# Redesigning an antibody Fv against a Vibrio DUF4144 family protein

The target, a DUF4144 family protein from Vibrio: MKTINKIIWPAVIHLSGDDELISVADEDALTPLLDWRYTEQDRLMDADGRCFVLTPELGFANHSISVNEASELVQKHTFNEGQVCVTKIFFNTIKDAWRAI

The starting Fv, with heavy chain (HC) and light chain (LC) each numbered sequentially: VH: QVQLVQSGAEVKKPGASVKVSCRASGYIFPNLRISWVRQAPGQGLEWMGWIKLNNGKTDYSQKLQGRVTMTTDTSTNTVYMELRTLQSDDTAVYYCARINGGSTSRRGGFGQAVWGQGTTVTVSS VL: DVVMTQSPLSLPVTLGQPASISCRSSQSLLNSNGYNQLNWFQQGPGQSPRRLIYKGSNRDSGVPDRFSGSGSGTDFTLKISRVEAEDVGVYYCMQHAYSPYTFGGGTKVEIK

This is the structural model for those sequences.
């Protein structure tokens, strides 16, 4: 017996249709957030880019994002901070991207 | 339910500083921005800046750059706003608030906009 | 800075009648995902502001459905379909697409 798809921290919640990303540092931070109602398109994304559905089971969504996709999500999140002149943001790892938000 | 509870009223002389606290009760997303907004008597709302609880990142209104400092204390879920070199036109009610949160499918709660009760700062000689 | 222009500045209204408040920005408030970074706030006498509308048209939780927001880009409207006594106060639009965040000058709604 082993923990399947153990989440690699930090993680991010992306609510479909929203530019604002929600930082989730560890399992303790995630636990109260699982009481929310989510859509099927909302995702928890871990530090390796693996995507999970936001149910108590945290089922793997059979999808992983690339570092370029993570970089684009951080770029869009940064626009919510009111940045007028934002250069294109690139990260070397997904973990680094999540740490920037 | 999330609440922002601010410190009490302050009376200051010109040239002094004021530091207002804003404590979050209930869970608040630490990477979302807490803004400070002030309102002079009989006037509209003026955004001063925001701070993120999780990393202390700030963005200050250029008008106040150099006079304002915002800090966090994550152990108490508290943000602080300090305004230095006070003048009489700094007399206002100072609010902390989550003003740019929101989402497409929410029951309310962690991402909701919420305002503190306000802190009156009076600057007079 | 993005200039937010509200009209009218004062809006006396008969109870039960509609009210409409205009907000115009000097720049488009659409982000790259097509969402307007525009909020509407209500401030009752002696009270803290309360958000009514976010992203131009979405009602916040607990806001009565007589409030609606519309518009996109630079032109936005807040409507109250039937004004009630508790609706008196000052209404502000605010943009958060660009730093600094900026508010409109406010619209004072009064019962006449």
């Amino acid at each position: 017996m082993k923990t399947i798809n153990k989440i690699i921290w930090p993680a991010v919640i992306h609510l479909s249709g929203d530019d604002e990303l929600i930082s989730v540092a560890d399992e303790d931070a995630l636990t109260p957030l699982l009481d929310w109602r989510y859509t099927e398109q909302d995702r928890l994304m871990d530090a390796d880019g693996r995507c999970f559905v936001l149910t108590p089971e945290l089922g793997f969504a059979n999808h992983s994002i690339s570092v370029n996709e993570a970089s684009e999500l951080v770029q869009k999140h940064t626009f919510n901070e009111g940045q007028v002149c934002v250069t294109k943001i690139f990260f070397n790892t997904i973990k680094d991207a999540w740490r920037a938000i | 339910q999330v609440q922002l509870v601010q410190s009490g009223a302050e009376v200051k002389k010109p040239g002094a500083s004021v530091k207002v606290s804003c404590r979050a009760s209930g869970y608040i997303f630490p990477n979302l921005r807490i803004s400070w907004v002030r309102q002079a008597p009989g006037q509209g709302l003026e955004w001063m800046g925001w701070i993120k609880l999780n990393n202390g990142k700030t963005d200050y209104s250029q008008k106040l750059q150099g006079r304002v400092t915002m800090t966090t204390d994550t152990s108490t879920n508290t943000v602080y706003m300090e305004l230095r070199t006070l003048q009489s036109d700094d007399t206002a009610v100072y609010y902390c608030a989550r003003i740019n949160g929101g989402s497409t499918s929410r029951r309310g709660g962690f991402g909701q906009a919420v305002w503190g009760q306000g802190t009156t700062v009076t600057v007079s000689s | 800075d993005v200039v937010m222009t509200q009209s009218p500045l004062s809006l006396p209204v008969t109870l039960g009648q509609p009210a409409s408040i205009s907000c115009r920005s000097s720049q488009s408030l659409l982000n790259s995902n097509g969402y307007n970074q525009l909020n509407w706030f209500q401030q009752g006498p002696g009270q803290s502001p309360r958000r009514l509308i976010y992203k131009g048209s979405n009602r916040d939780s607990g806001v009565p459905d007589r409030f609606s927001g519309s518009g996109s880009g630079t032109d936005f409207t807040l409507k109250i379909s039937r004004v009630e006594a508790e609706d008196v106060g000052v209404y502000y639009c605010m943009q958060h697409a660009y730093s600094p965040y900026t508010f409109g000058g406010g619209t004072k709604v009064e019962i006449k």

Every structure here is a computed model, and every binding outcome is a prediction rather than a measurement.

## HC serine 105 to alanine, HC arginine 106 to histidine, LC tyrosine 101 to glutamate

HC Arg106 rests against target Leu15, LC Tyr101 grazes target Glu81 and Gly82, and HC Ser105 has no lasting contact. This variant binds better than the starting design: agree or disagree?

Disagree; predicted binding is about equal, so the start remains the running best. None of the new residues holds a contact, but HC Arg107 picks up target Leu15, which may compensate.

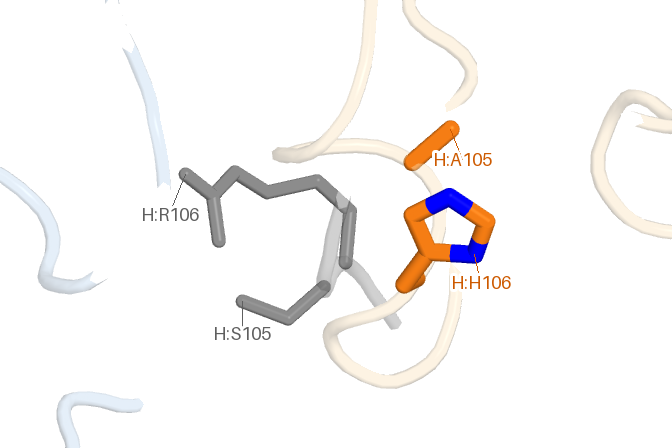
HC arginine 106 to histidine and serine 105 to alanine, with the old binder laid onto the new pose, old side chains gray, new ones orange, and no target residue (blue in these close-ups) near enough to draw. In every panel, a dashed line is a polar contact in that particular model; the text follows the consensus of the predictions, so the two can differ.

## HC asparagine 31 to arginine

HC Asn31 hydrogen-bonds to the backbone of target Leu21 and Ser23 and packs against Ile22 and Ser23. Does binding go up, go down or stay flat?

Down, and far down, in the prediction. The variant cannot be placed reliably on the target, so its contacts are unknown. A short amide suits pairing with exposed backbone, and a long, charged arginine probably cannot fit the same space.

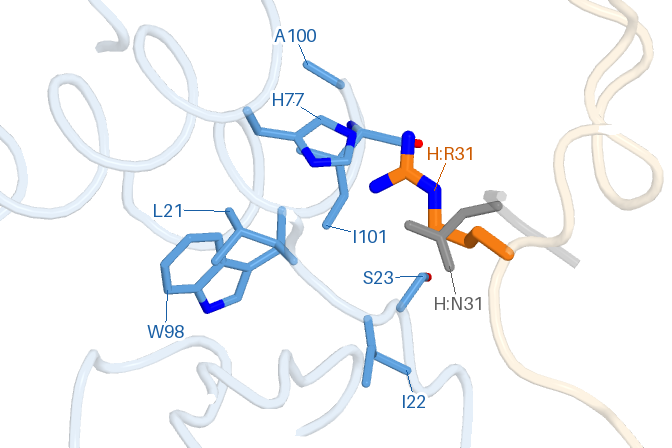
HC asparagine 31 to arginine, laid onto the earlier design's pose beside target Leu21, Ile22 and Ser23.

## HC arginine 106 to leucine

This step changes only HC Arg106, which leans on target Leu15. Would you regret ordering it?

Not really; predicted binding is unchanged. Leucine, like histidine before it, makes no lasting contact, suggesting that the original packing contributes little.

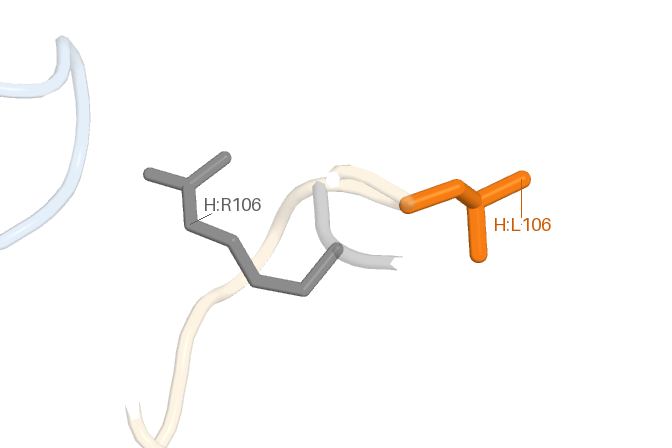
HC arginine 106 to leucine, with the old binder laid onto the new pose and no target residue in range.

## LC asparagine 33 to serine

LC Asn33, in the first light-chain loop, hydrogen-bonds to target Asp19 and packs against Lys76. Would serine hold the target more firmly?

Yes, more firmly by prediction, and this becomes the running best. Serine keeps the Asp19 bond and leaves Lys76. LC Tyr35 now packs against target Asp19, while LC Lys55 and HC Trp50 hydrogen-bond to the backbone of target Gly17 and Glu81, respectively. The smaller side chain may let the surrounding loops settle closer.

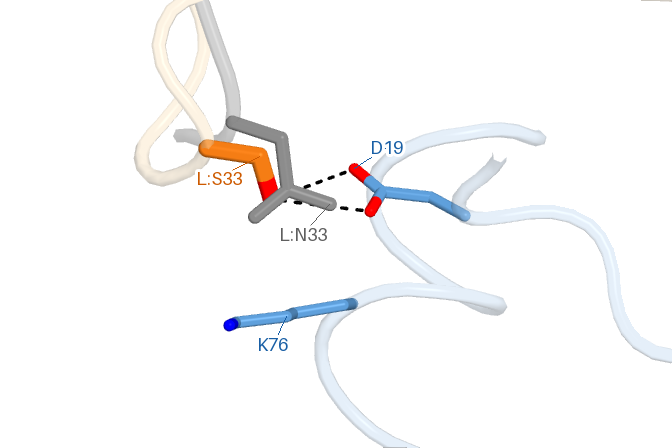
LC asparagine 33 to serine, with target Asp19 and Lys76.

## HC proline 30 to threonine, asparagine 55 to tyrosine, serine 103 to asparagine

HC Pro30 brushes target Ser23, HC Asn55 brushes target Ile101, and HC Ser103 hydrogen-bonds to target Asp18. Do these replacements improve or worsen binding?

Neither; the prediction looks neutral. HC Thr30 makes no lasting contact, Tyr55 skims target Arg99 and Ile101, and Asn103 loses the hydrogen bonding. HC Arg107 also loses a salt bridge to target Asp42. These contacts may be dispensable, though opposing effects could cancel.

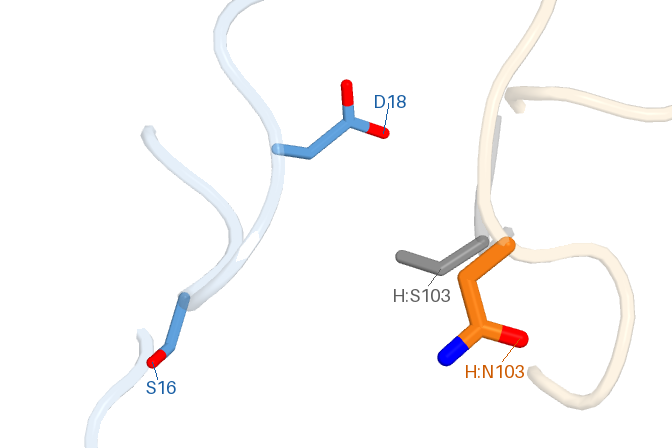
HC serine 103 to asparagine, with target Ser16 and Asp18.

## HC lysine 57 to tyrosine, LC glutamine 37 to asparagine, LC histidine 96 to lysine

HC Lys57 forms a salt bridge with target Glu81. LC Gln37 and His96 lightly touch the target stretch from Phe79 to Gly82. This variant beats the running best: agree or disagree?

Disagree; it is predicted to bind worse. HC Tyr57 loses the bridge, LC Lys96 makes only glancing contact, and LC Asn37 gains a backbone hydrogen bond to target Phe79. LC Asn31 and Ser33 lose their bonds to target Asp19, although LC Tyr35 gains one. Removing a positive charge beside Glu81 is a plausible cost, but no replacement is isolated.

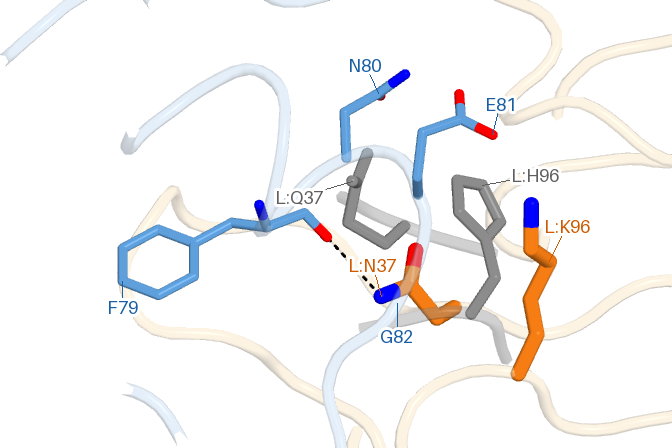
LC histidine 96 to lysine and glutamine 37 to asparagine, with target Phe79, Asn80, Glu81 and Gly82.

## HC arginine 98 to proline

HC Arg98, at the base of the third heavy-chain loop, forms a salt bridge with target Glu20. Up, down or flat?

Flat, as modelled. That bridge disappears, as does the one from HC Arg33 to target Glu81. New hydrogen bonds from HC Tyr27 to the backbone of target Ala29 and from LC Gln37 to target Asn80 may offset them.

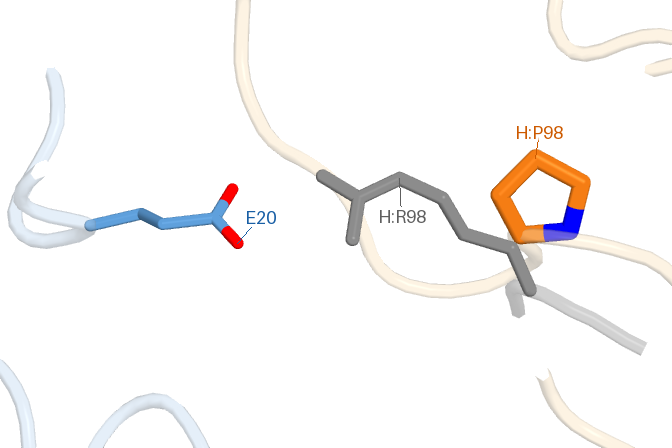
HC arginine 98 to proline, with target Glu20.

## HC asparagine 54 to tyrosine

HC Asn54, in the second heavy-chain loop, only grazes target Ile101. Is tyrosine an order you would regret?

Probably; predicted binding gets worse. The ring finds no partner. Some packing appears elsewhere, but HC Asn31 stops packing against target Ser23, and the bridges from HC Arg33 and Arg98 to target Glu81 and Glu20 break. The extra bulk may shift the binder's seating.

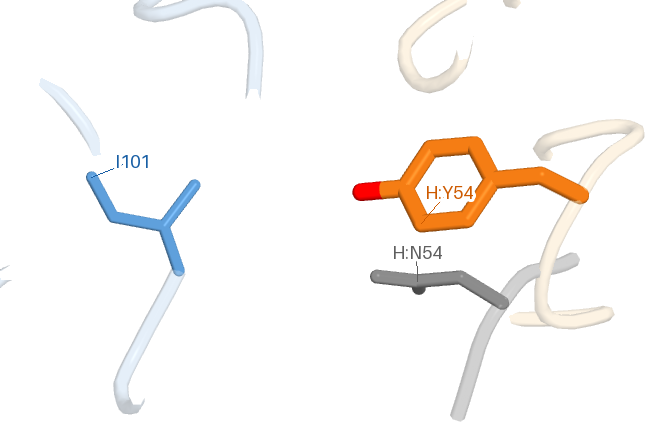
HC asparagine 54 to tyrosine, with target Ile101.

## HC tryptophan 50 to asparagine, LC glutamine 37 to serine, LC tyrosine 101 to asparagine

HC Trp50 and LC Tyr101 both pack against target Glu81 and hydrogen-bond to its backbone, while LC Gln37 brushes target Phe79 and Asn80. Would the smaller residues grip more firmly?

No, the expected grip is about as firm as before. All three barely reach the target, and light-chain hydrogen bonds to target Asp19 and Gly17 vanish. LC Asn31 and His96 gain packing against target Phe79 and Gly82, but the contacts do not readily explain such tolerance.

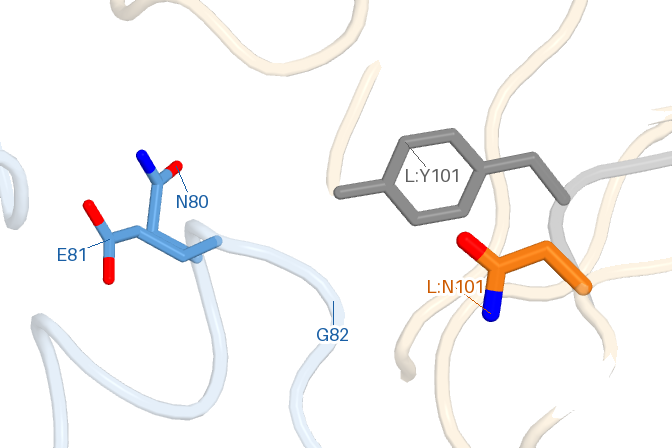
LC tyrosine 101 to asparagine, with target Asn80, Glu81 and Gly82.

## LC serine 32 to glycine

LC Ser32 lies just within reach of target Lys76. Does removing its side chain improve or worsen binding?

Neither, according to the prediction. Glycine has no lasting contact, and HC Phe110 gains packing against target Tyr38. The serine apparently adds little.

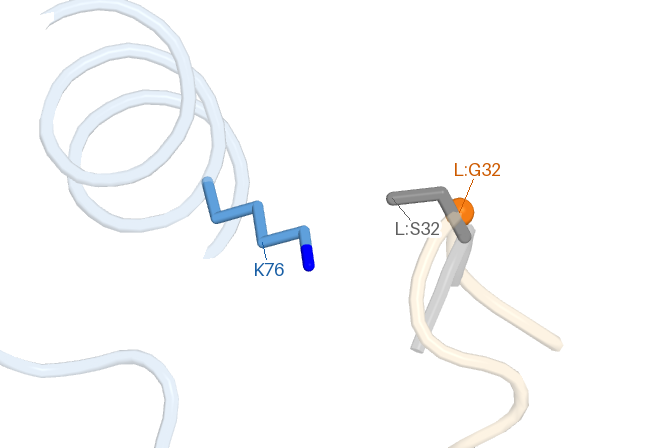
LC serine 32 to glycine, with target Lys76.

## HC threonine 104 to serine

HC Thr104 packs against target Leu15. Serine makes a better binder: agree or disagree?

Disagree; computed binding is about equal. Without the methyl group the packing goes, while LC Gln37 gains a hydrogen bond to target Asn80. This contact with Leu15 also seems expendable.

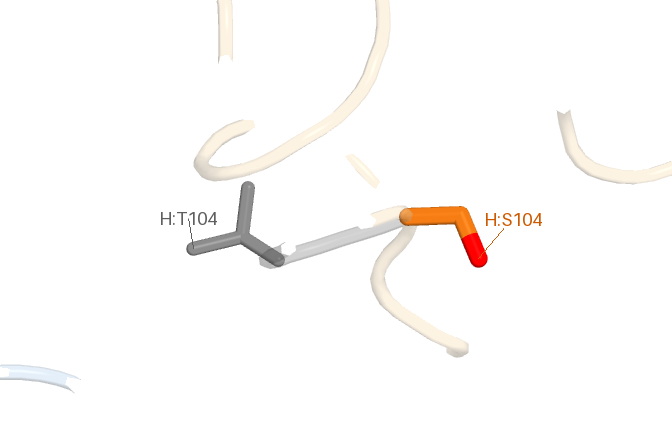
HC threonine 104 to serine, with the old binder laid onto the new pose and no target residue in range.

## LC tyrosine 98 to phenylalanine

LC Tyr98, in the third light-chain loop, skims target Gly82 and Gln83. Without its hydroxyl, is binding up, down or flat?

Flat, by prediction. Phenylalanine packs against Gln83 to no clear benefit, and the hydroxyl appears unnecessary.

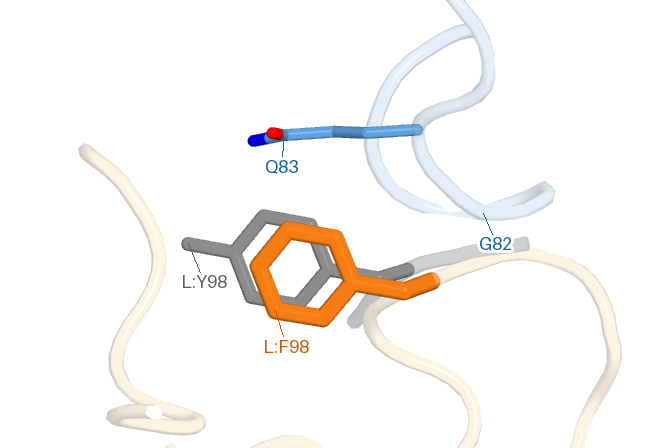
LC tyrosine 98 to phenylalanine, with target Gly82 and Gln83.

## HC phenylalanine 29 to tyrosine, HC glycine 101 to serine, LC serine 32 to glycine

HC Phe29 packs against target Ile22, HC Gly101 grazes target Glu20, and LC Ser32 grazes target Lys76. Would you regret ordering this combination?

No, it improves predicted binding, and all three replacements enter the running best. HC Tyr29 keeps Ile22 and adds packing and a hydrogen bond to Glu20. The other two touch only lightly, and LC Lys55 loses a bridge to target Asp18. A hydroxyl reaching a carboxylate is an attractive explanation, especially as LC Gly32 alone is neutral, but HC Ser101 or the combination could also be responsible.

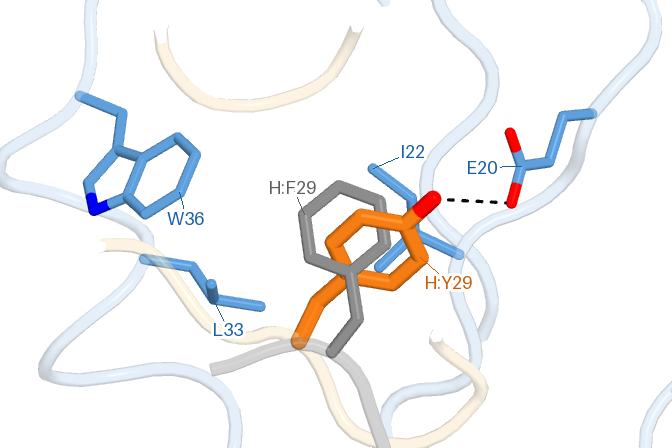
HC phenylalanine 29 to tyrosine, with target Glu20, Ile22, Leu33 and Trp36.

## LC alanine 97 to leucine

LC Ala97 sits lightly against target Phe79 and Gly82. Would leucine hold on more firmly?

No, less firmly in the model. Leucine gains no real packing. LC Lys55 regains its bridge to target Asp18, but HC Ser103 loses its bond to that residue and HC Arg33 its bridge to target Glu81. The larger side chain may nudge the interface out of place.

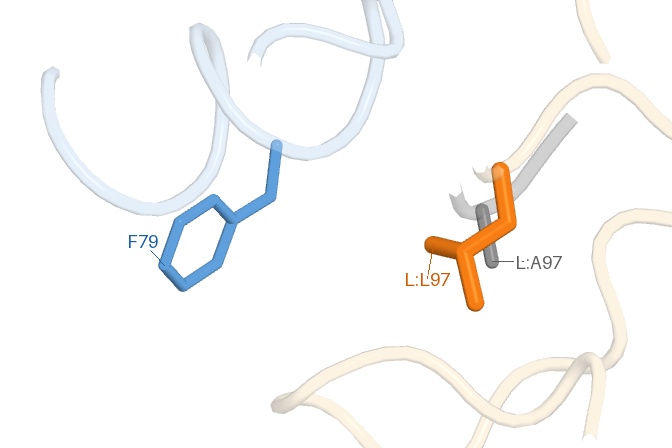
LC alanine 97 to leucine, with target Phe79.

## HC asparagine 55 to isoleucine

HC Asn55 brushes Ile101, the target's last residue. Does isoleucine improve or worsen binding?

It improves predicted binding and joins the running best. HC Ile55 lightly touches target Ser23 and Ile101, and HC Pro30 now packs against Ser23. A compact nonpolar side chain may suit this edge, although such slight contacts explain little. The earlier tyrosine here, accompanied by other replacements, shows no gain.

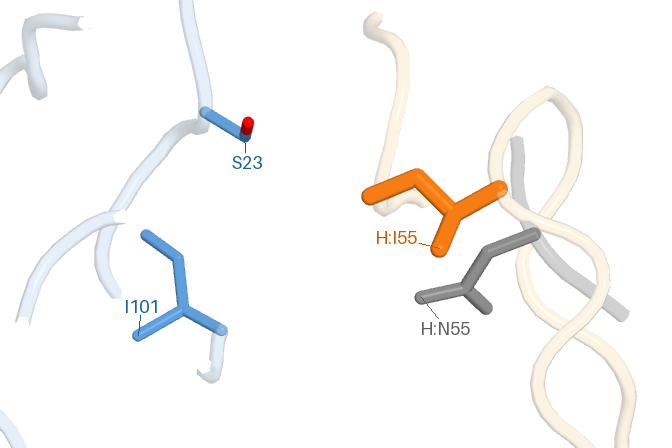
HC asparagine 55 to isoleucine, with target Ser23 and Ile101.

## HC tyrosine 27 to tryptophan

HC Tyr27 packs against target Trp36. The larger ring beats the running best: agree or disagree?

Disagree; the two are predicted to be about equal. Tryptophan keeps the same partner, while contacts from the third light-chain loop shift from target Gln83 to Gly82 and Val84. Either ring seems adequate.

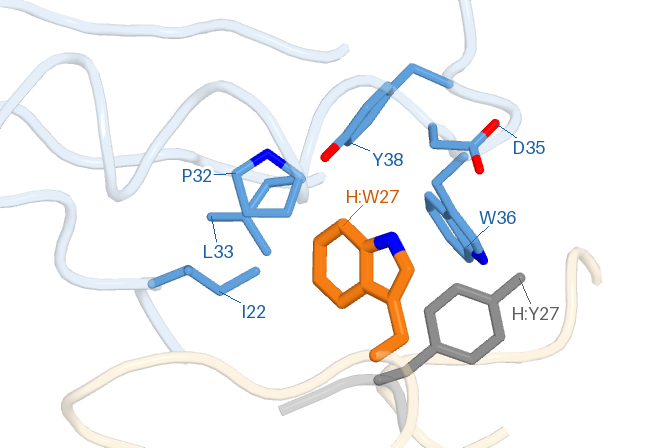
HC tyrosine 27 to tryptophan, with target residues including Ile22, Leu33 and Trp36.

## HC glutamine 112 to lysine, LC glycine 32 to serine, LC serine 33 to asparagine

HC Gln112 has no lasting contact, LC Gly32 grazes target Phe79 and Gln83, and LC Ser33 hydrogen-bonds to target Asp19. Up, down or flat?

Sharply down, as predicted. HC Lys112 makes no contact, LC Ser32 brushes target Lys76 and Phe79, and LC Asn33 keeps Asp19 while returning to Lys76. LC Asn31 and Tyr98 lose packing against target Phe79 and Gln83, and HC Ser103 loses its bond to target Asp18. Undoing the favorable Ser33 probably contributes, but the drop cannot be assigned to one replacement.

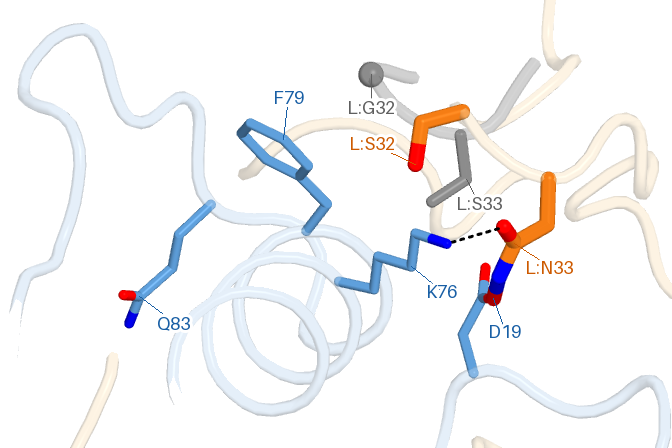
LC serine 33 to asparagine and glycine 32 to serine, with target Asp19, Lys76, Phe79 and Gln83.

## HC phenylalanine 110 to tyrosine

HC Phe110, in the third heavy-chain loop, packs against target Leu15, Ile22 and Trp36. Would you regret adding a hydroxyl?

Probably; predicted binding worsens. Tyrosine keeps Leu15 and Trp36 but loses Ile22. Its hydroxyl finds no hydrogen bond with the target and is likely a poor fit for this hydrophobic patch.

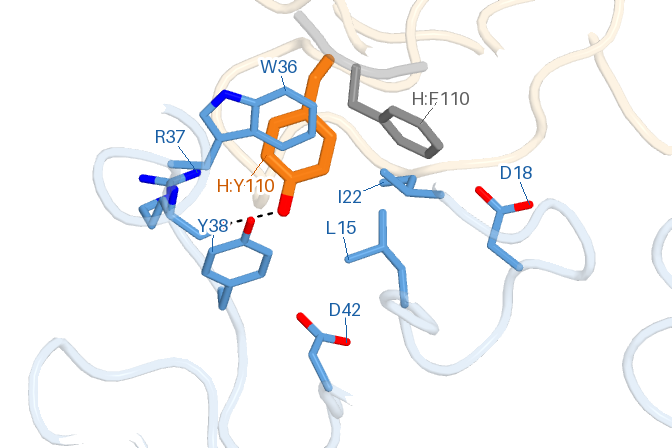
HC phenylalanine 110 to tyrosine, with target residues including Leu15, Ile22 and Trp36.

## The resulting design and what the target wants

The overall best carries HC Tyr29, Ile55 and Ser101 with LC Gly32 and Ser33. It has a confidently modelled interface and is predicted to bind far better than the start.

Its sequence: VH: QVQLVQSGAEVKKPGASVKVSCRASGYIYPNLRISWVRQAPGQGLEWMGWIKLNIGKTDYSQKLQGRVTMTTDTSTNTVYMELRTLQSDDTAVYYCARINSGSTSRRGGFGQAVWGQGTTVTVSS VL: DVVMTQSPLSLPVTLGQPASISCRSSQSLLNGSGYNQLNWFQQGPGQSPRRLIYKGSNRDSGVPDRFSGSGSGTDFTLKISRVEAEDVGVYYCMQHAYSPYTFGGGTKVEIK

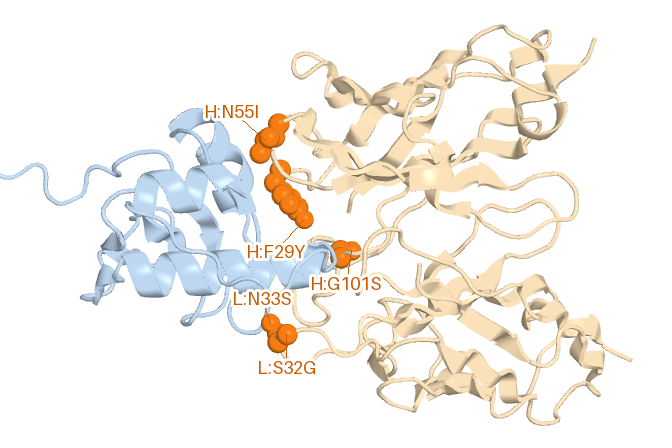
The final complex, with the target pale blue, the binder pale orange and side chains that differ from the start as orange spheres.

The predictions favor aromatic rings on the patch formed by target Leu15, Ile22 and Trp36: phenylalanine at HC 110, tyrosine or tryptophan at HC 27, and, less certainly, tyrosine at HC 29, where a hydroxyl can reach target Glu20. They favor keeping HC Asn31 against the backbone of target Leu21 and Ser23, with isoleucine at HC 55 on the nearby edge.

Facing target Asp19, they favor a small hydrogen-bond donor, serine, at LC 33. Positive residues at HC 33, 52 and 57 complement target Glu81, although none is tested alone. HC 98, 104 and 106 tolerate the replacements tried.

What they disfavor is mostly added size: arginine at HC 31 above all, along with tyrosine at HC 54, leucine at LC 97, a return to asparagine at LC 33 and a hydroxyl on the ring at HC 110.